Biochemist: The target is an EthD domain-containing protein from Dyadobacter: MFKITVIYPRTAEDDFNIGYYIDSHTPMIKELLGPYGLVKVDVEVGIAGAAPGSEPPYELICGIYFNDLVSLQTGMDAQGPTLIADVPNFTSVIPTMQISRVE

The starting nanobody is: AVQLQASGGGFVQPGGSLRLSCAASGFTFSIHGMGWFRQAPGKEREFVSAISQRGRYTYYADSVKGRFTISRDNSKNTVYLQMNSLRAEDTATYYCAASRYAGPGKEALYVYWGQGTQVTVSS

This is the structural model for those sequences.
Amino acid sequence: MFKITVIYPRTAEDDFNIGYYIDSHTPMIKELLGPYGLVKVDVEVGIAGAAPGSEPPYELICGIYFNDLVSLQTGMDAQGPTLIADVPNFTSVIPTMQISRVE
Amino acid sequence: AVQLQASGGGFVQPGGSLRLSCAASGFTFSIHGMGWFRQAPGKEREFVSAISQRGRYTYYADSVKGRFTISRDNSKNTVYLQMNSLRAEDTATYYCAASRYAGPGKEALYVYWGQGTQVTVSS
């Protein structure tokens, strides 16, 4: 199992549009990556940091899962630019991305 | 304890204006979107308006668009609803609510609810 983790940090000046992400961007991920062997998409909405009373350091963390690395690379090569082009519709932040093997 | 205290309701003639306020405590206001909902007697509660955590994105039900304006002041932990050009059909109990999601029509995603304030539009 392989995963792309996409992390959107909170900043003082950005107003992350969580509604757009859930209602528009998440379905777009599923539609565009589904033909490339997408297994699932997890969306994690930040509610707190680890310290009591603290704000979450990240607005949203998205996990995009594939069974094998070749499928992940093929899907992201084909559809990644379109998905990245949608980012300005919900945030001005550049997300941090990491590809991981899920053990 | 979480508290959302709505106020500013009352009696007003058609064409009049009211400003509702909702003061929040007991949760981190600055990370929550805020919404207004209303319920007339014998009807289901309906979405009125919503605002994102920093106010950049606002949403309105079609029936109130152009007449109502939602705003917030995070320094006062308060959300507002300016209601202009009021009509008889705006008569309802108005509730404020909080959610990390601030979008139209998804009442089930709103986790904290106020007790409401009555608005009556009548001649």

Structural biologist: All structures and binding effects here are computed predictions, not measurements.

Biochemist: Numbering sequentially along each chain, the first step is I31T in the binder's CDR1. What happens?

Structural biologist: Predicted affinity falls. Threonine keeps isoleucine's branching but is smaller and more polar. Neither this variant nor the start docks reliably, so contacts cannot explain the drop.

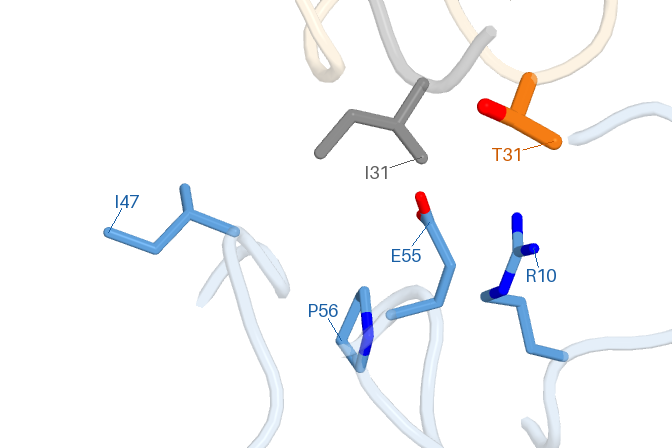
I31T near target Arg10, Ile47, Glu55 and Pro56, with the old side chain gray, the new one orange and target residues blue. The close-ups each come from a single predicted structure, whose polar contacts are dashed; a bond that most other predictions lack is treated as absent in the text.

Biochemist: What about R100K, in CDR3?

Structural biologist: It is predicted to bind more weakly than the start. Lysine keeps the positive charge but offers fewer hydrogen-bond donors. The binder's placement remains uncertain, and so does the cause.

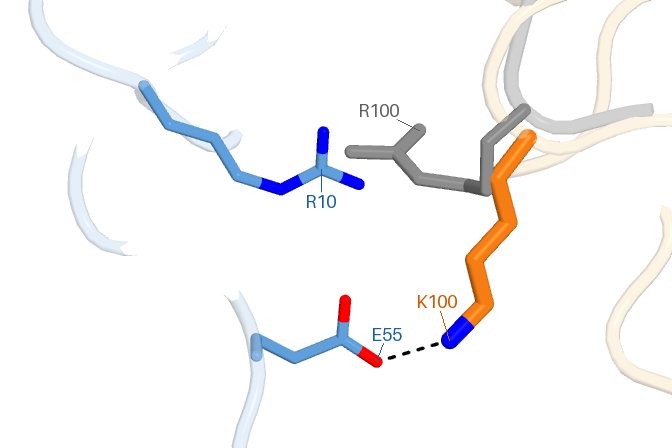
R100K near target Arg10 and Glu55, with the old binder laid onto the new pose.

Biochemist: And Y101H, next door?

Structural biologist: That swap is predicted to impair binding. The ring becomes smaller and more polar, but I cannot assign either ring a dependable partner.

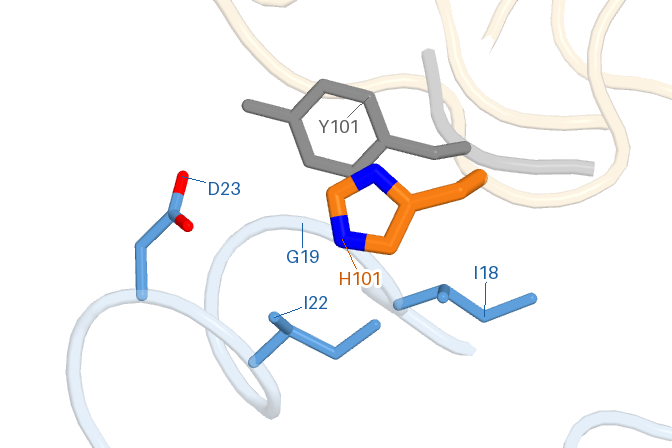
Y101H with target Ile18, Gly19, Ile22 and Asp23.

Biochemist: How does Y57N/G105T/K106S fare?

Structural biologist: Modelled affinity drops. CDR2 loses an aromatic ring, while CDR3 loses a flexible glycine and a charge. With no settled complex, their effects cannot be separated.

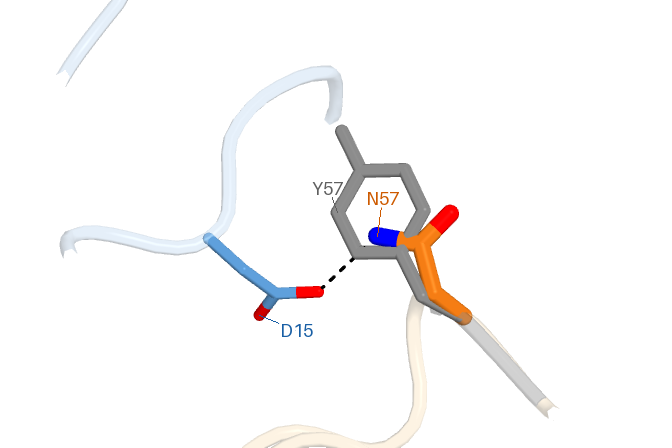
Y57N near target Asp15, with the old binder superimposed on the new pose.

Biochemist: What does R54Y/R56K/Y59Q do, all within CDR2?

Structural biologist: It is expected to weaken binding. One arginine becomes aromatic, another becomes lysine, and a tyrosine gives way to an amide. No trustworthy docking emerges to show which matters.

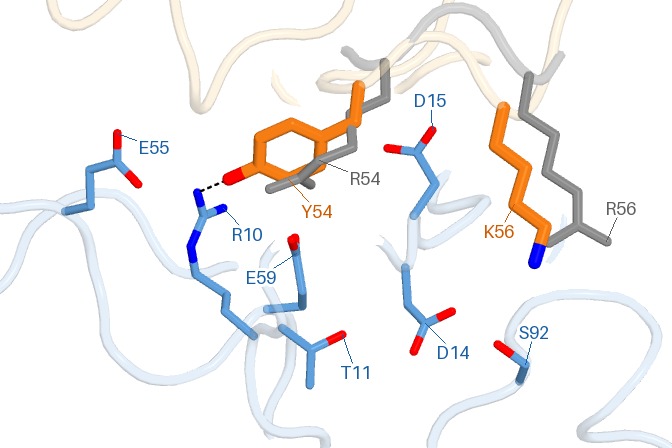
R54Y/R56K with target residues including Arg10, Asp14, Asp15 and Glu59.

Biochemist: And I31N/R100K/Y101L?

Structural biologist: Predicted binding is weaker than the start's. CDR1 gains polarity, and CDR3 trades arginine for lysine and a ring for an aliphatic chain, but the interface stays unresolved.

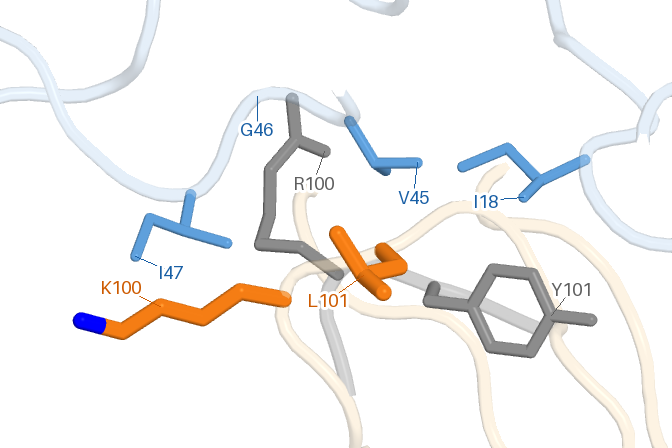
R100K/Y101L near target Ile18, Val45, Gly46 and Ile47, with the old binder overlaid on the new pose.

Biochemist: What comes of S30Y?

Structural biologist: Computed affinity falls. A bulky ring replaces a small CDR1 side chain without giving the binder a definite seat on the target.

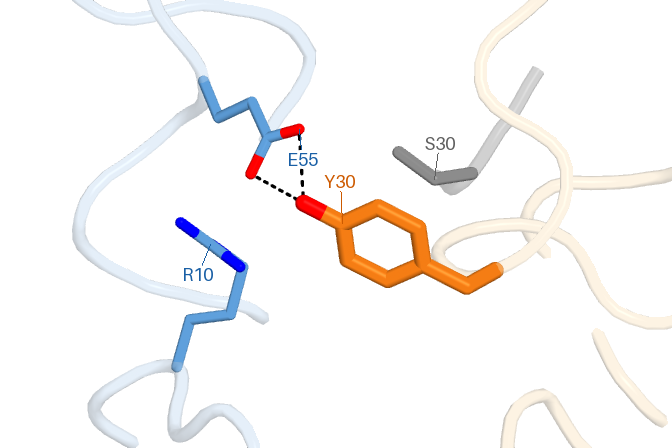
S30Y with target Arg10 and Glu55.

Biochemist: How about S30L/Y57N/Y59I?

Structural biologist: Together they are predicted to impair binding. CDR1 gains a hydrophobic side chain and CDR2 loses two tyrosines, though the docking is too uncertain to blame any one swap.

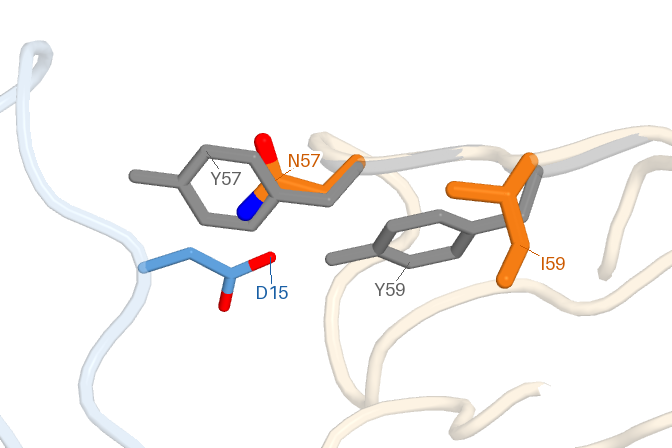
Y57N/Y59I near target Asp15, with the old binder laid onto the new pose.

Biochemist: What happens with R54A?

Structural biologist: This variant is predicted to bind more weakly. Alanine removes the reach and charge of a CDR2 arginine, but there are no reliable contacts to compare.

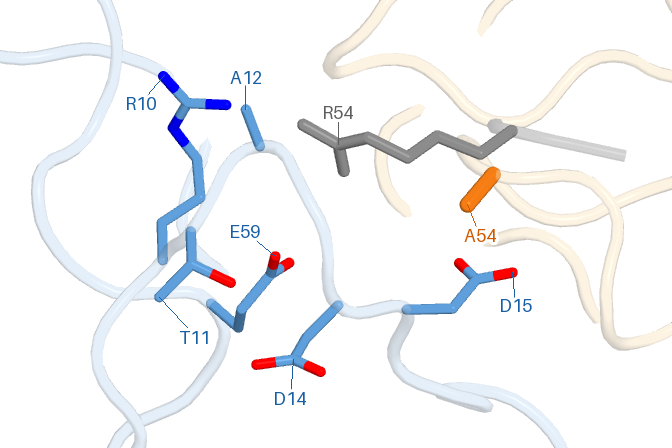
R54A with target residues including Ala12, Asp14, Asp15 and Glu59.

Biochemist: And the charge reversal R56E?

Structural biologist: Predicted affinity falls, leaving the start as the current lead. Glutamate might be repelled by acidic target residues, though that is conjecture while the binder's orientation is unknown.

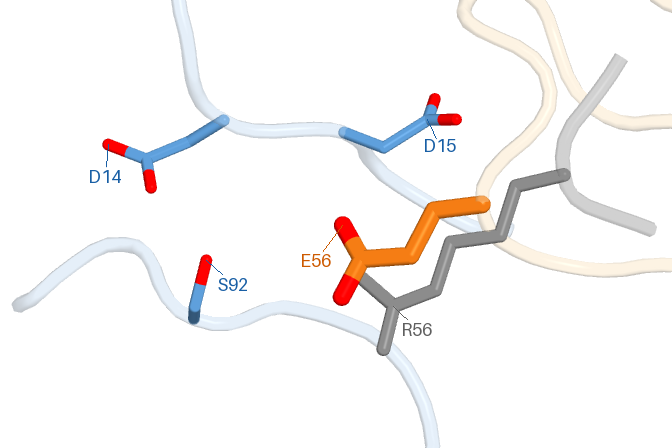
R56E with target Asp14, Asp15 and Ser92.

Biochemist: What about S52T, also in CDR2?

Structural biologist: It is predicted to bind far more tightly and becomes the current lead. The complex now takes a defined shape, in which binder Thr52 hydrogen-bonds to target Asp15 and rests against target Asn17. Threonine keeps serine's hydroxyl and adds a methyl group, which may both fill space and orient that hydroxyl toward the target's loop.

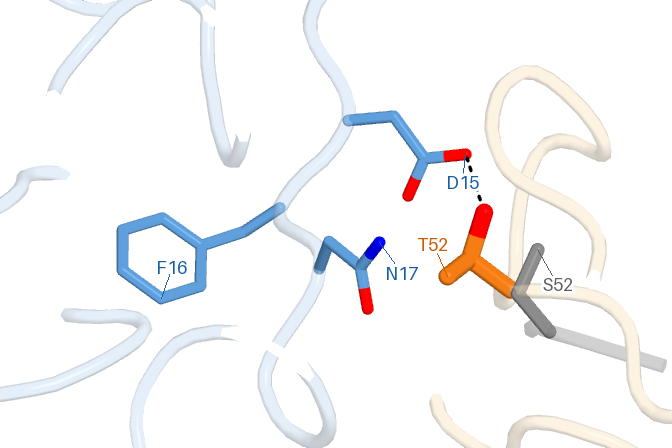
S52T with target Asp15, Phe16 and Asn17.

Biochemist: With Thr52 carried forward, what does Y110M do?

Structural biologist: Predicted affinity falls sharply, and the defined docking is lost. Binder Tyr110 makes no consistent contact with the target, so the interface does not explain this. Its ring may support the shape of CDR3 in a way flexible methionine cannot. Tyrosine stays.

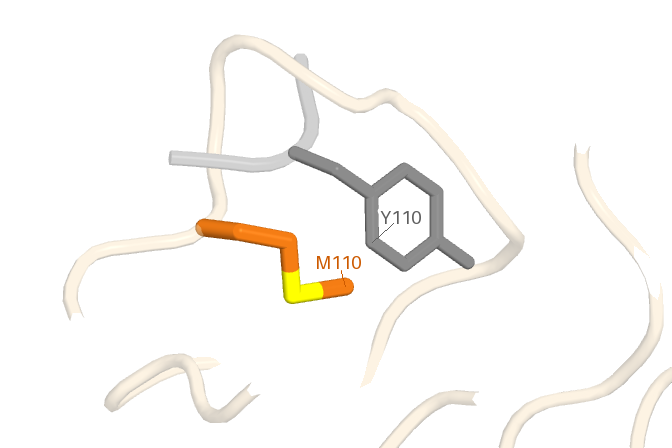
Y110M, with no target residue close enough to be drawn.

Biochemist: How does I31S/R56K/R100S compare with the current lead?

Structural biologist: It is predicted to improve binding, and all three swaps are kept. Binder Ile31 lies against target Glu55 and Pro56, whereas Ser31 hydrogen-bonds to Glu55 and, through its backbone, to target Arg10. At binder position 56, lysine trades arginine's hydrogen bond to the target's Glu13 backbone for a salt bridge with Asp14, keeping its packing and backbone hydrogen bond with Asp15.

Binder Arg100 touches target Ile18 and Val45, bonds to the Gly46 backbone and pairs with Glu59, but it also sits near the positive Arg10. Ser100 gives all that up, instead bonding to target Arg10 through its backbone and leaning on Pro56.

The binder also shifts. Its Thr52 packs against target Asp15 rather than Asn17, its Arg54 gains contact with target Asp14 and a bond to the Glu13 backbone, and its Gln53 loses hydrogen bonds to target Arg10 and Glu59. Relief of charge repulsion plausibly helps, but no single swap can take the credit.

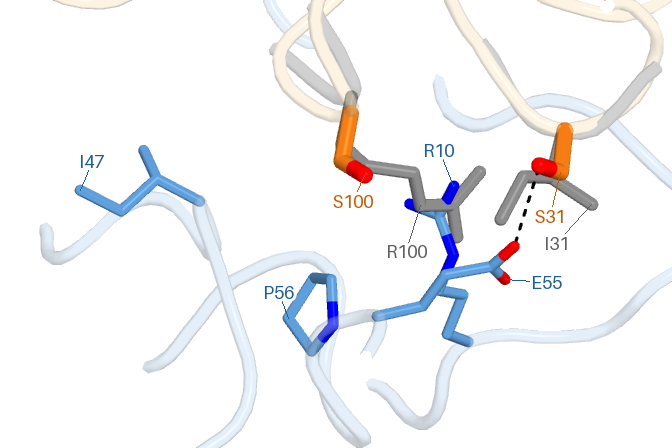
I31S/R100S near target Arg10, Ile47, Glu55 and Pro56, with the old binder overlaid on the new pose.

Biochemist: What about S100P from there?

Structural biologist: Predicted affinity rises, making this the current lead. Binder Pro100 keeps serine's backbone bond to target Arg10 and its contact with Pro56, and also reaches target Ile47. Elsewhere, binder His32 settles against target Glu55, while binder Arg54 loses its bond to the target's Glu13 backbone. Proline's nonpolar ring probably suits the Ile47 and Pro56 surface, and it may stiffen CDR3 too.

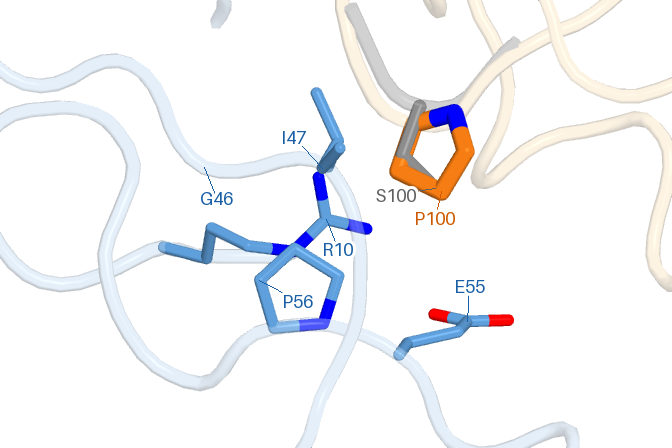
S100P with target Arg10, Gly46, Ile47, Glu55 and Pro56.

Biochemist: And L109V, further along CDR3?

Structural biologist: Predicted binding is essentially unchanged, so leucine stays. Binder Leu109 only grazes target Val45 and Ile47. Valine sits against Ile47, but binder Pro100 loses its own contact there, and binder His32 parts from target Glu55. The gain and losses may cancel.

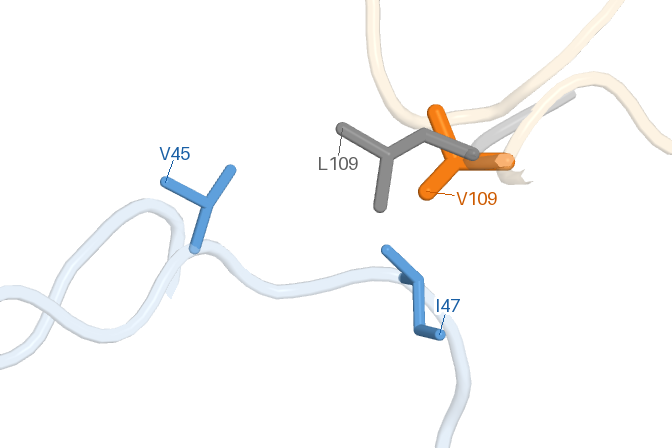
L109V with target Val45 and Ile47.

Biochemist: What does Y57N do on its own?

Structural biologist: It is predicted to impair binding severely and is not kept. Binder Tyr57 lies across target Asp15, Phe16 and Asn17, and with asparagine the binder no longer docks convincingly. A short amide probably cannot cover that stretch of loop as the broad ring does.

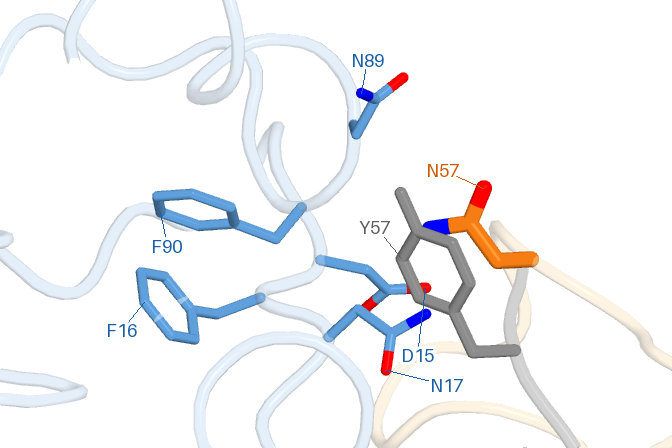
Y57N with target Asp15, Phe16, Asn17, Asn89 and Phe90.

Biochemist: And K56R/Y57S/P100R?

Structural biologist: That variant is predicted to bind far more weakly than the current lead. It replaces the lysine paired with target Asp14, the ring covering target Asp15 to Asn17, and the proline against target Ile47 and Pro56, and no dependable complex remains. Both arginines are present in the docked S52T variant, so losing the tyrosine is the likeliest cause, although this step does not isolate it.

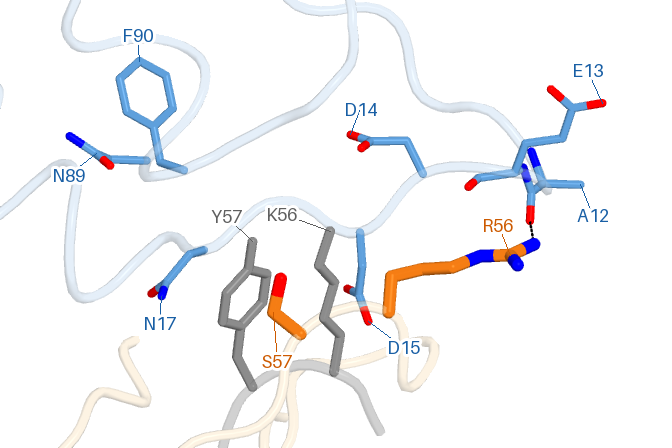
K56R/Y57S with target residues including Glu13, Asp14, Asp15 and Asn17.

Biochemist: Which design comes out best overall?

Structural biologist: The one carrying I31S/S52T/R56K/R100P. It is predicted to bind far more tightly than the start, with moderate confidence in the modelled interface. Its sequence is: AVQLQASGGGFVQPGGSLRLSCAASGFTFSSHGMGWFRQAPGKEREFVSAITQRGKYTYYADSVKGRFTISRDNSKNTVYLQMNSLRAEDTATYYCAASPYAGPGKEALYVYWGQGTQVTVSS

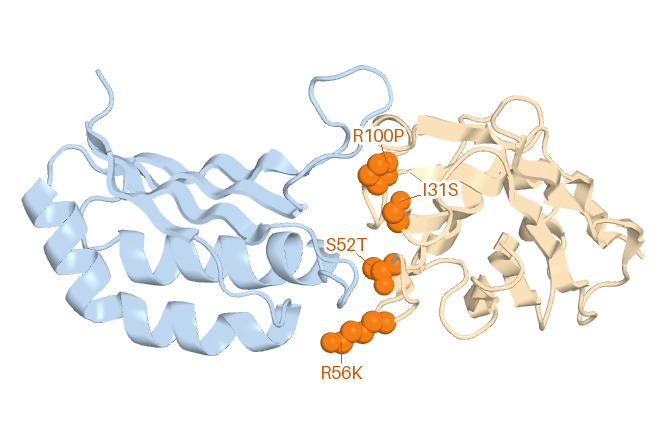
The whole final complex, with the target pale blue, the binder pale orange and the side chains that differ from the start as orange spheres.

Biochemist: So what does this target want from a binder?

Structural biologist: The predictions favor a CDR2 that grips the target's acidic loop around Asp15. That means threonine at binder position 52, whose hydroxyl bonds to Asp15, and a broad aromatic ring at 57. The backbones of binder Arg54, Gly55 and Lys56 also bond to Asp15, while the lysine's positive charge meets target Asp14. Binder Tyr59 extends the grip with hydrogen bonds to target Asn17 and the backbone of Ile18 and Gly19, though no step tests it alone.

In CDR3, they favor a compact, nonpolar proline at 100 against target Ile47 and Pro56, with binder Tyr101 covering target Ile18 and Val45. A small polar residue at binder position 31 fits beside target Glu55, although serine there, like lysine at 56, is supported only as part of a group.

They argue against shrinking binder Tyr57 to a small polar residue and, more tentatively, against a positive charge near target Arg10. They also favor keeping binder Tyr110, which appears to matter even without a steady hold on the target.